The target is the C-terminal domain of glutathione S-transferase U25 from Arabidopsis thaliana.

Target sequence: DPYQRAQAKFWGDFIDKKVYASARLIWGAKGEEHEAGKKEFIEILKTLESELGDKTYFGGETFGYVDIALIGFYSWFEAYEKFGSFSIEAECPKLIAWGKRCVERESVAKSLPDSEKIIKF

Starting 72-residue minibinder: SEERKRLLIQKEKLLTHLMAQNPPHIRPAIMSSGDRLSGDGTIESVSLDDLKRIAREEAGYSDEWIEKFLNQ

This is the structural model for those sequences.
């Protein structure tokens, strides 16, 4: 389905570029740049939450590539919250619920790094 | 059918691991293969051979590790 392929590429690229770039400012920048990066990161997550809507996964009822692209960043969320002093659950509760659903999958649970290890990485 | 299910599970495991265990500061090497990793958005459309090659050549995993990981 050309529409589904285009959507997967768009959101995959969106995640890889926008989530990555804004997250770097949370843990790697100071002052106004840090605050701007945090604000943008939150807005990017809200955009993704809107795309998720009421679906089980970004792929609909099927766990797919877009879900995999974002779930990798989900394992870093605790670190981002510490460095940025904010709550992702407060800002994007549907994304947190989605992340919890994804990690219930055995393949995901065994593939995600420990958040403690991420912070020291 | 059983073989197909096993293949899908292996694809999900390895793709998720590559995307999740390669944090943002390492991920650019993996991203050079991003178009091949997305397929049509479904896991089934992704080639397991491509995933193994990317794991070996771009993420630095050994063939032995990959085999053990996929069969655990």
């Amino acid at each position: 389905d050309p529409y589904q392929r285009a959507q997967a590429k768009f959101w995959g690229d969106f995640i890889d570029k926008k989530v990555y770039a804004s997250a770097r400012l949370i843990w790697g920048a100071k002052g106004e740049e840090h605050e701007a990066g945090k604000k943008e990161f939150i807005e990017i997550l809200k955009t993704l939450e809107s795309e998720l809507g009421d679906k089980t996964y970004f792929g609909g009822e099927t766990f797919g590539y877009v879900d995999i692209a974002l779930i990798g960043f989900y394992s870093w969320f605790e670190a981002y919250e510490k460095f940025g002093s904010f709550s992702i659950e407060a800002e994007c509760p549907k994304l947190i619920a989605w992340g919890k659903r994804c990690v219930e999958r055995e393949s995901v649970a065994k593939s995600l790094p420990d958040s403690e290890k991420i912070i020291k990485f | 059918s059983e073989e197909r299910k096993r293949l899908l599970i292996q694809k999900e495991k390895l793709l998720t691991h590559l995307m999740a265990q390669n944090p943002p500061h390492i991920r650019p090497a993996i991203m050079s293969s991003g178009d091949r990793l997305s397929g049509d958005g479904t896991i089934e459309s992704v080639s397991l051979d491509d995933l193994k090659r990317i794991a070996r050549e771009e993420a630095g995993y050994s063939d032995e590790w990959i085999e053990k990981f996929l069969n655990q």

The largely helical site combines hydrophobic target residues (F63, Y65, I68, A69) with polar and charged ones (D16, R105, S107, S111). All structures and binding changes here are computed, not measured. Each candidate is compared with the parent sequence, the best so far, and its substitutions carry forward only where stated. Residues belong to the binder unless marked as the target's.

## Candidate 1

What does T16I/D40G do?

Result: Predicted affinity decreases. T16 originally rests against target V108 and S111, while loop residue D40 skims target Q4, R5 and A8. The variant cannot be placed reliably, leaving the cause unclear.

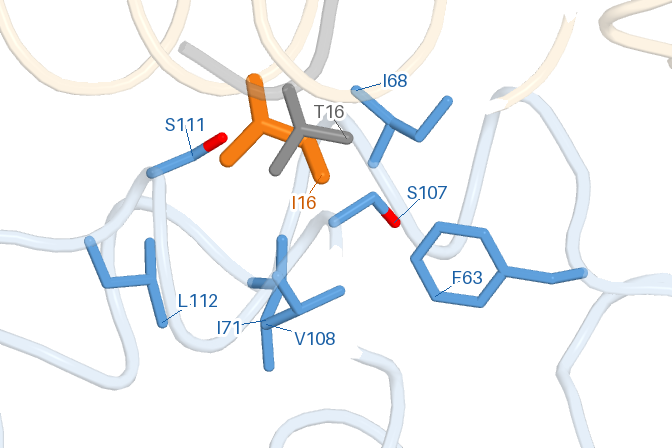
T16I near target V108 and S111, with the old side chain gray, the new orange and target residues blue. Throughout, dashed lines are the polar contacts of just the one model drawn; the text follows the consensus of the predictions, so the two can differ.

## Candidate 2

How does T16W/Q21W/G34M fare?

Result: It is predicted to diminish binding greatly, and its placement is uncertain. Tryptophans may crowd the surface near target V108 and disrupt Q21's hydrogen bond to the target S111 backbone.

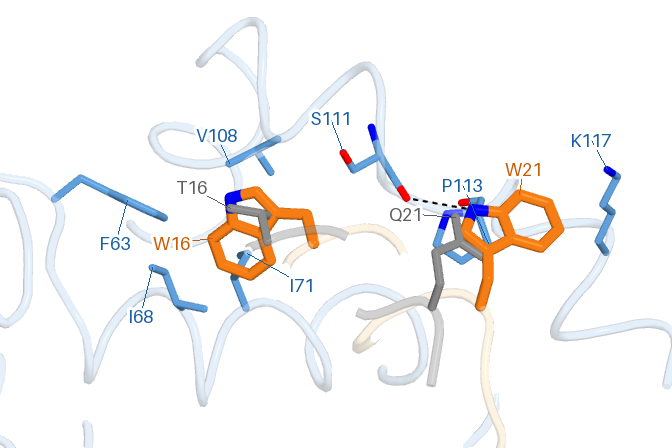
T16W and Q21W near target V108, S111 and P113.

## Candidate 3

What follows from I43V?

Result: Predicted affinity increases, and I43V is kept. This loop residue goes from packing against target F63 and I68 to grazing them, so its contacts do not explain the gain.

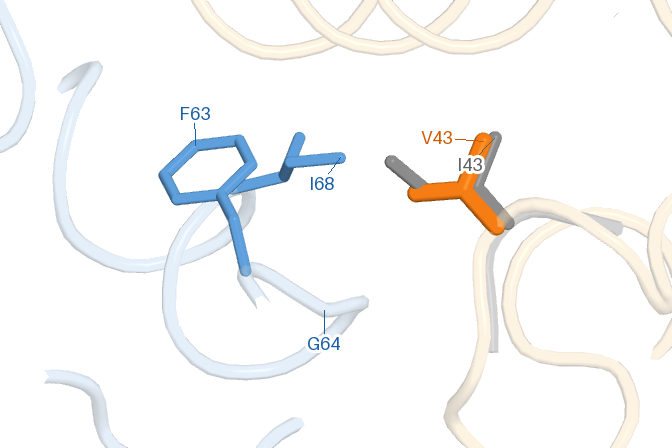
I43V beside target F63, G64 and I68.

## Candidate 4

How does H25F/T42S compare?

Result: Predicted affinity is about level. Position 25 in helix 2 exchanges a faint contact with target Y20 for packing against target W27 and F121. Losses elsewhere, including R27's salt bridge to target D16, may offset this.

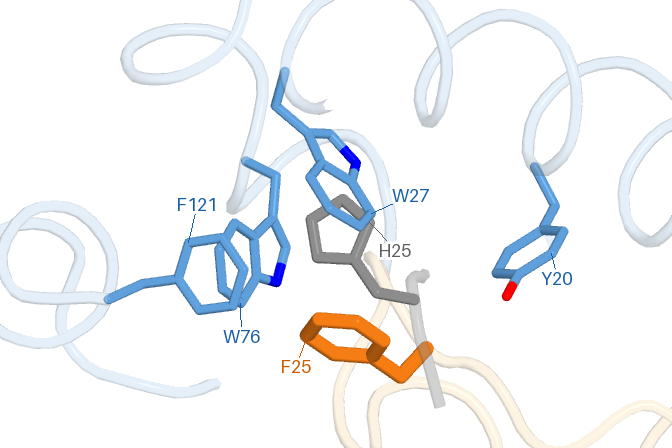
H25F among target Y20, W27, W76 and F121.

## Candidate 5

What about P24V/I26L in helix 2?

Result: The pair is predicted to boost binding and joins the parent sequence. V24 gives up proline's packing against target Y20, and position 26 still makes no lasting contact. Any benefit may be indirect, as P23 now reaches target F73.

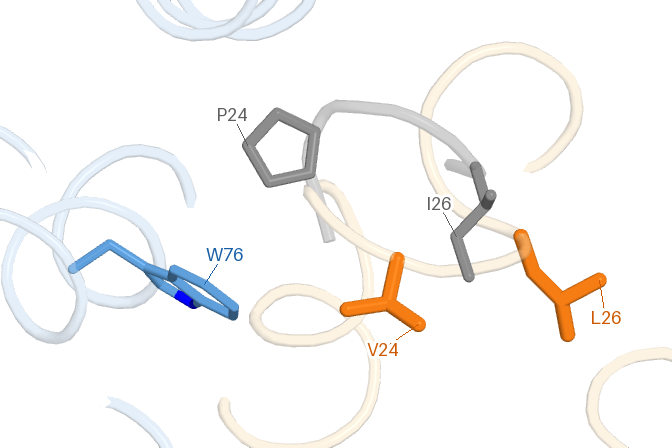
P24V and I26L with target W76, the old binder overlaid on the new pose.

## Candidate 6

What happens with P23L/R27Y/D40T?

Result: It is far less likely to bind, by the model, and has no dependable bound structure. Tyrosine cannot reproduce R27's salt bridge to target D16, though replacing D40, or P23 beside target F73 and W76, may also matter.

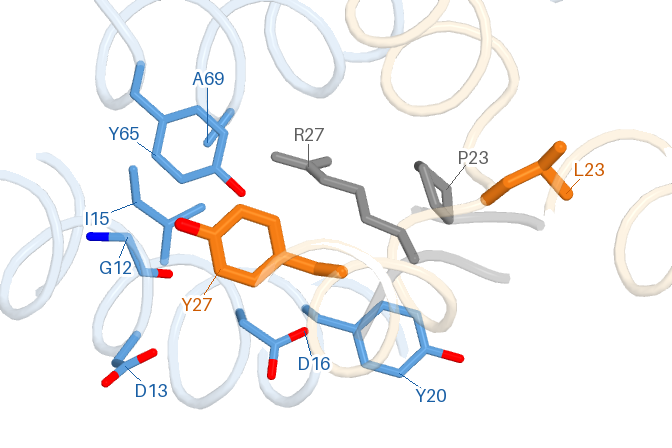
R27Y and P23L with target D16, Y20 and A69.

## Candidate 7

Where does K13M/V24P/G34A rank?

Result: Predicted affinity increases sharply, and all three are kept. In helix 1, M13 adds contact with target K110, whose charge may have repelled lysine. P24 regains target Y20, and A34 gains a backbone-mediated hydrogen bond with target Y65. The binder also shifts, and no single substitution can be credited.

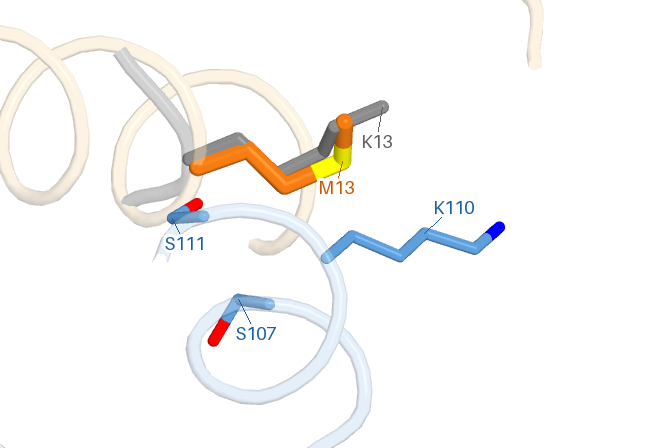
K13M beside target S107, K110 and S111.

## Candidate 8

What does T42S do alone?

Result: Predicted affinity hardly moves. Both loop residues make a backbone-mediated hydrogen bond with target Y65, suggesting that threonine's methyl group is dispensable.

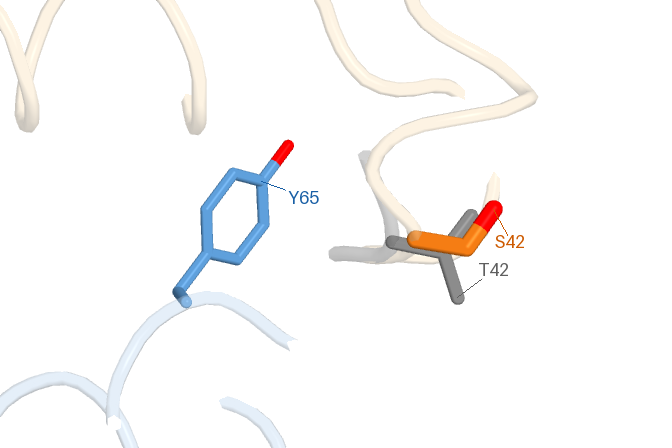
T42S beside target Y65.

## Candidate 9

How does R27W fare?

Result: Predicted affinity decreases steeply. Arginine pairs with target D16 and hydrogen-bonds to the target A69 backbone. Tryptophan instead lies against target G12, D13, Y65 and A69, while I9 and E12 lose contacts. Packing apparently cannot replace those polar links.

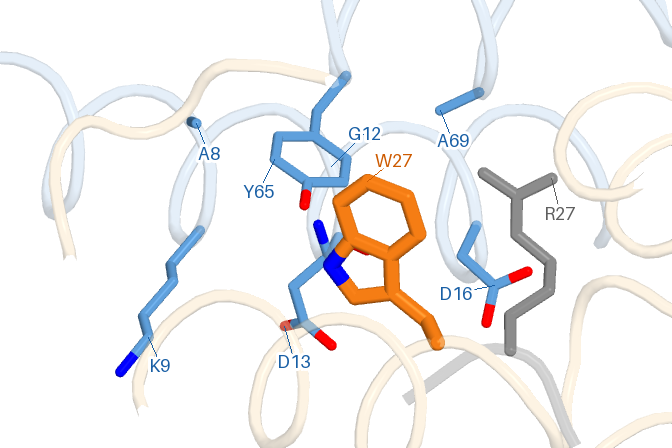
R27W near target D16, Y65 and A69, the old binder overlaid on the new pose.

## Candidate 10

What follows from G39Y?

Result: It is probably less likely to bind, by the model. Either residue only brushes target R5, but neighboring S38 loses its hydrogen bond to that arginine. The loop may favor glycine's flexibility.

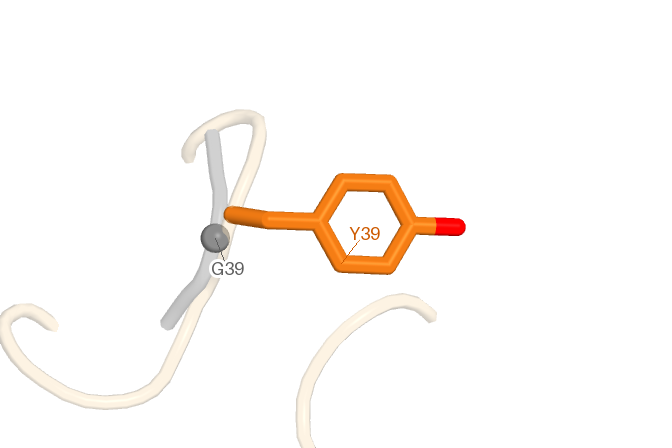
G39Y, with no target residue near enough to draw.

## Candidate 11

What if V43I restores isoleucine?

Result: Predicted affinity stays similar. Valine contacts target Y65, and isoleucine adds target F63, G64 and I68 without evident benefit. Valine's earlier advantage seems to depend on its surroundings.

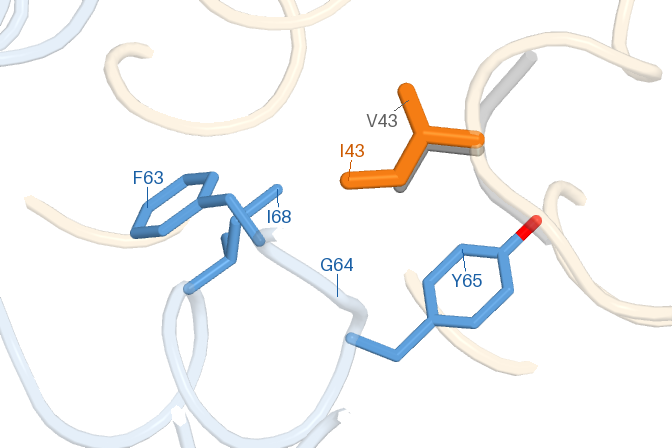
V43I among target F63, G64, Y65 and I68.

## Candidate 12

How does M31I/A34W/G41I compare?

Result: The trio is predicted to diminish binding. I31 loses methionine's reach to target I68 and A69, and W34 lacks the hydrogen bond with target Y65. These helix 2 losses may outweigh I41's new packing against target K9 and Y65.

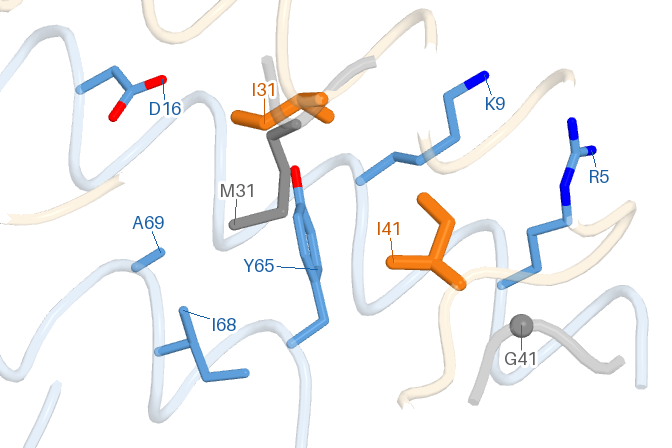
M31I and G41I near target K9, Y65, I68 and A69.

## Candidate 13

What happens with I9E/M13K/Q21H?

Result: Predicted affinity decreases. H21 preserves glutamine's contacts, but position 9 loses its packing against target E106, and position 13 against target K110. Each now carries its former partner's charge, making repulsion plausible.

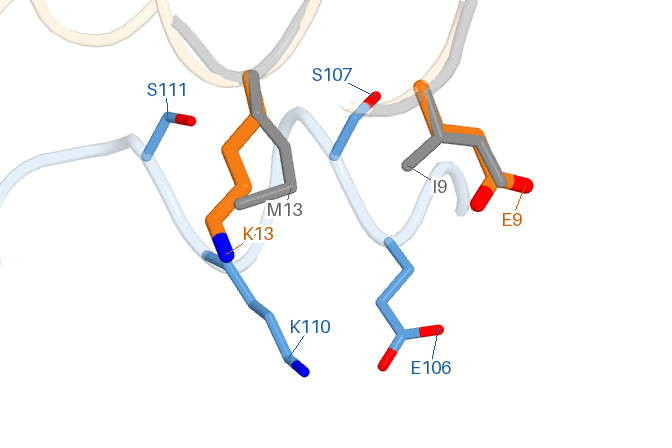
M13K and I9E beside target E106, S107 and K110.

## Candidate 14

What about Q21A/V43A?

Result: By the model, binding is much less likely, and no trustworthy complex emerges. Alanine cannot supply Q21's side-chain hydrogen bond to target S111 and may shorten position 43's reach to target Y65. Either could contribute.

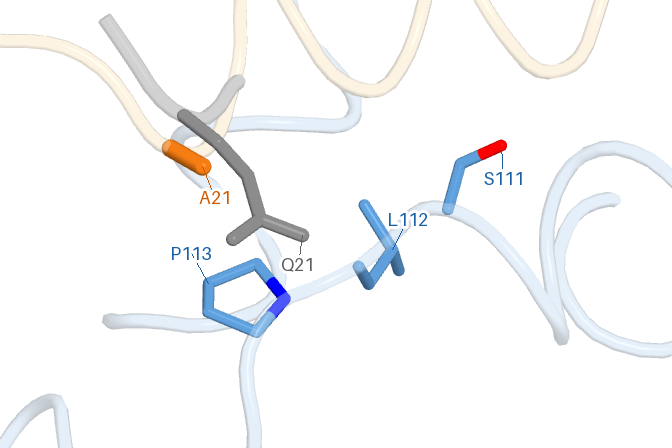
Q21A beside target S111, L112 and P113.

## Candidate 15

Where does T16I/D35L rank?

Result: Predicted affinity increases, and both enter the parent sequence. T16 meets only target S111, whereas I16 also nestles among target F63, I68, I71, S107, V108 and L112, a mostly hydrophobic pocket. L35 trades aspartate's salt bridge with target R5 for packing against target A8, K9 and Y65. Burying nonpolar surface plausibly helps, although T16I alongside D40G lowers predicted affinity in candidate 1, so context matters.

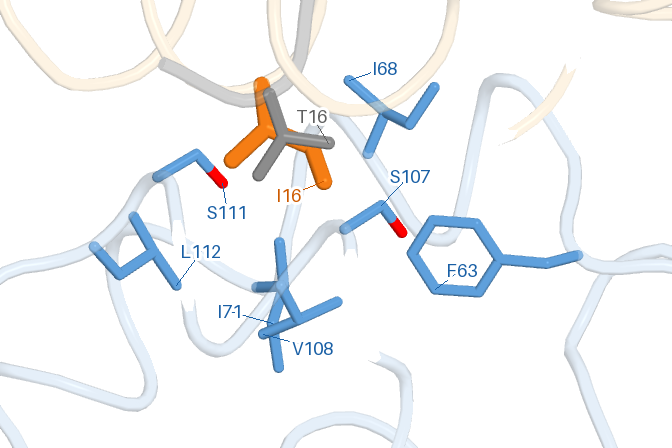
T16I among target F63, I68, I71, V108 and L112.

## Candidate 16

What does M19F do?

Result: Predicted affinity holds about steady. The ring keeps methionine's contact with target I68 and adds target A69, so this helix 1 position seems to accept either hydrophobic residue.

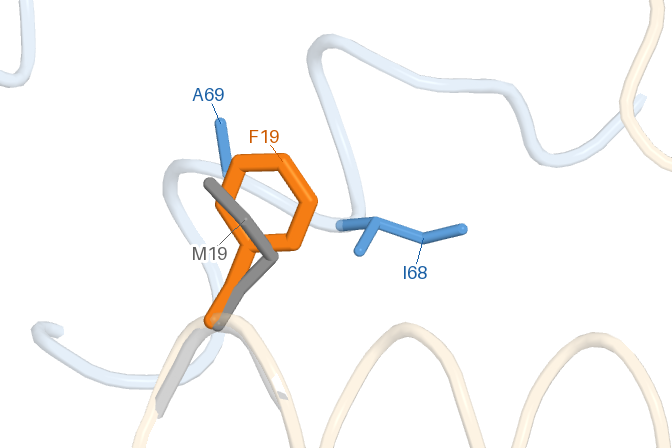
M19F beside target I68 and A69.

## Candidate 17

How does G41F fare?

Result: It is about as likely to bind, by the model. Phenylalanine firms up glycine's faint contacts with target D1 and R5, perhaps offset by R6 losing its salt bridge to target E106.

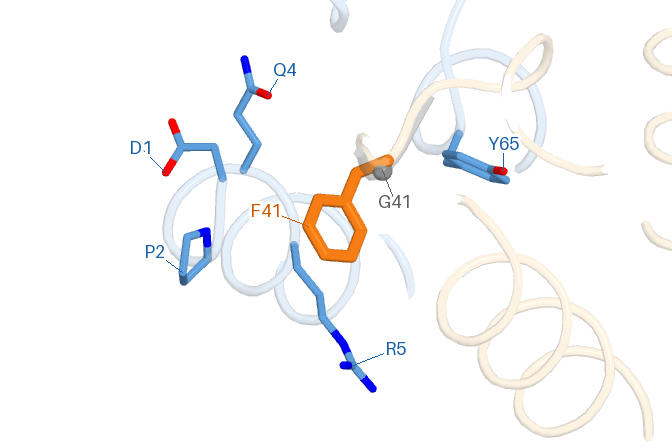
G41F near target D1, R5 and Y65.

## Candidate 18

What follows from E12Y/L35V/G41Y?

Result: The set is predicted to diminish binding severely. Y12 forfeits glutamate's salt bridge to target R105 and hydrogen bond to target S107, while V35 loses target A8 and K9. New hydrogen bonds from both tyrosines apparently cannot compensate.

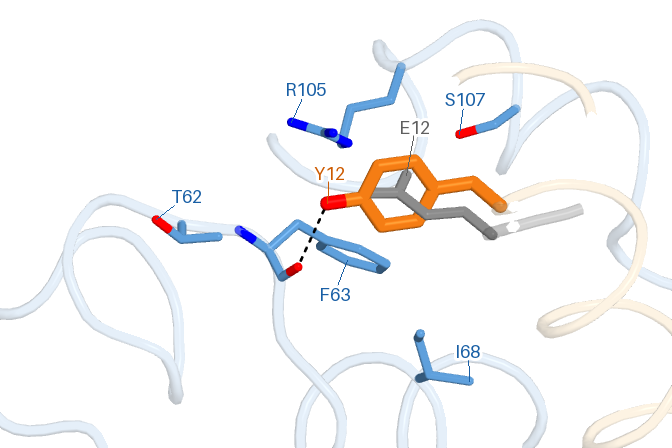
E12Y near target F63, R105 and S107.

## Candidate 19

What happens with M31V?

Result: Predicted affinity decreases. Methionine lies against target Y65 and A69, while valine makes no persistent contact, probably because it is too short.

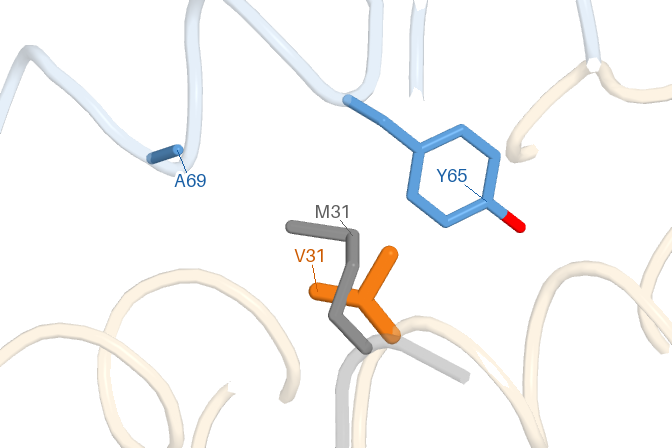
M31V beside target Y65 and A69.

## What the target wants

Candidate 15 is the best overall, with a confidently modelled interface and far higher predicted affinity than the start. It carries K13M/T16I/I26L/G34A/D35L/I43V.

Final sequence: SEERKRLLIQKEMLLIHLMAQNPPHLRPAIMSSALRLSGDGTVESVSLDDLKRIAREEAGYSDEWIEKFLNQ

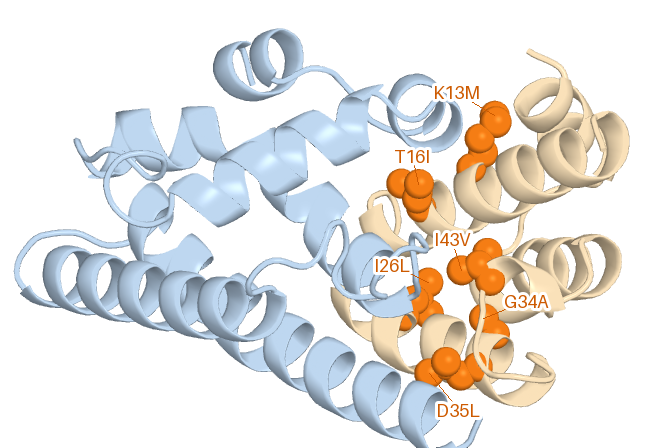
The final complex, target pale blue and binder pale orange, with side chains that differ from the start as orange spheres.

The predictions favor a hydrophobic center: L15, I16 and M19 around target I68, with a long M31, L35, and valine or isoleucine at 43 against target Y65. Complementary charges flank it, R27 facing target D16 and E12 facing target R105, while nonpolar I9 and M13 suit the stretch from target E106 to K110. Single substitutions support R27 and M31 most directly; most other preferences rest on contacts or grouped substitutions.

The predictions argue against aromatics at 27, shortening M31 and, more tentatively, placing like charges beside target E106 and K110 or replacing G39 or D40. Aromatic rings at 19, 25 or 41 add contacts without a clear predicted gain.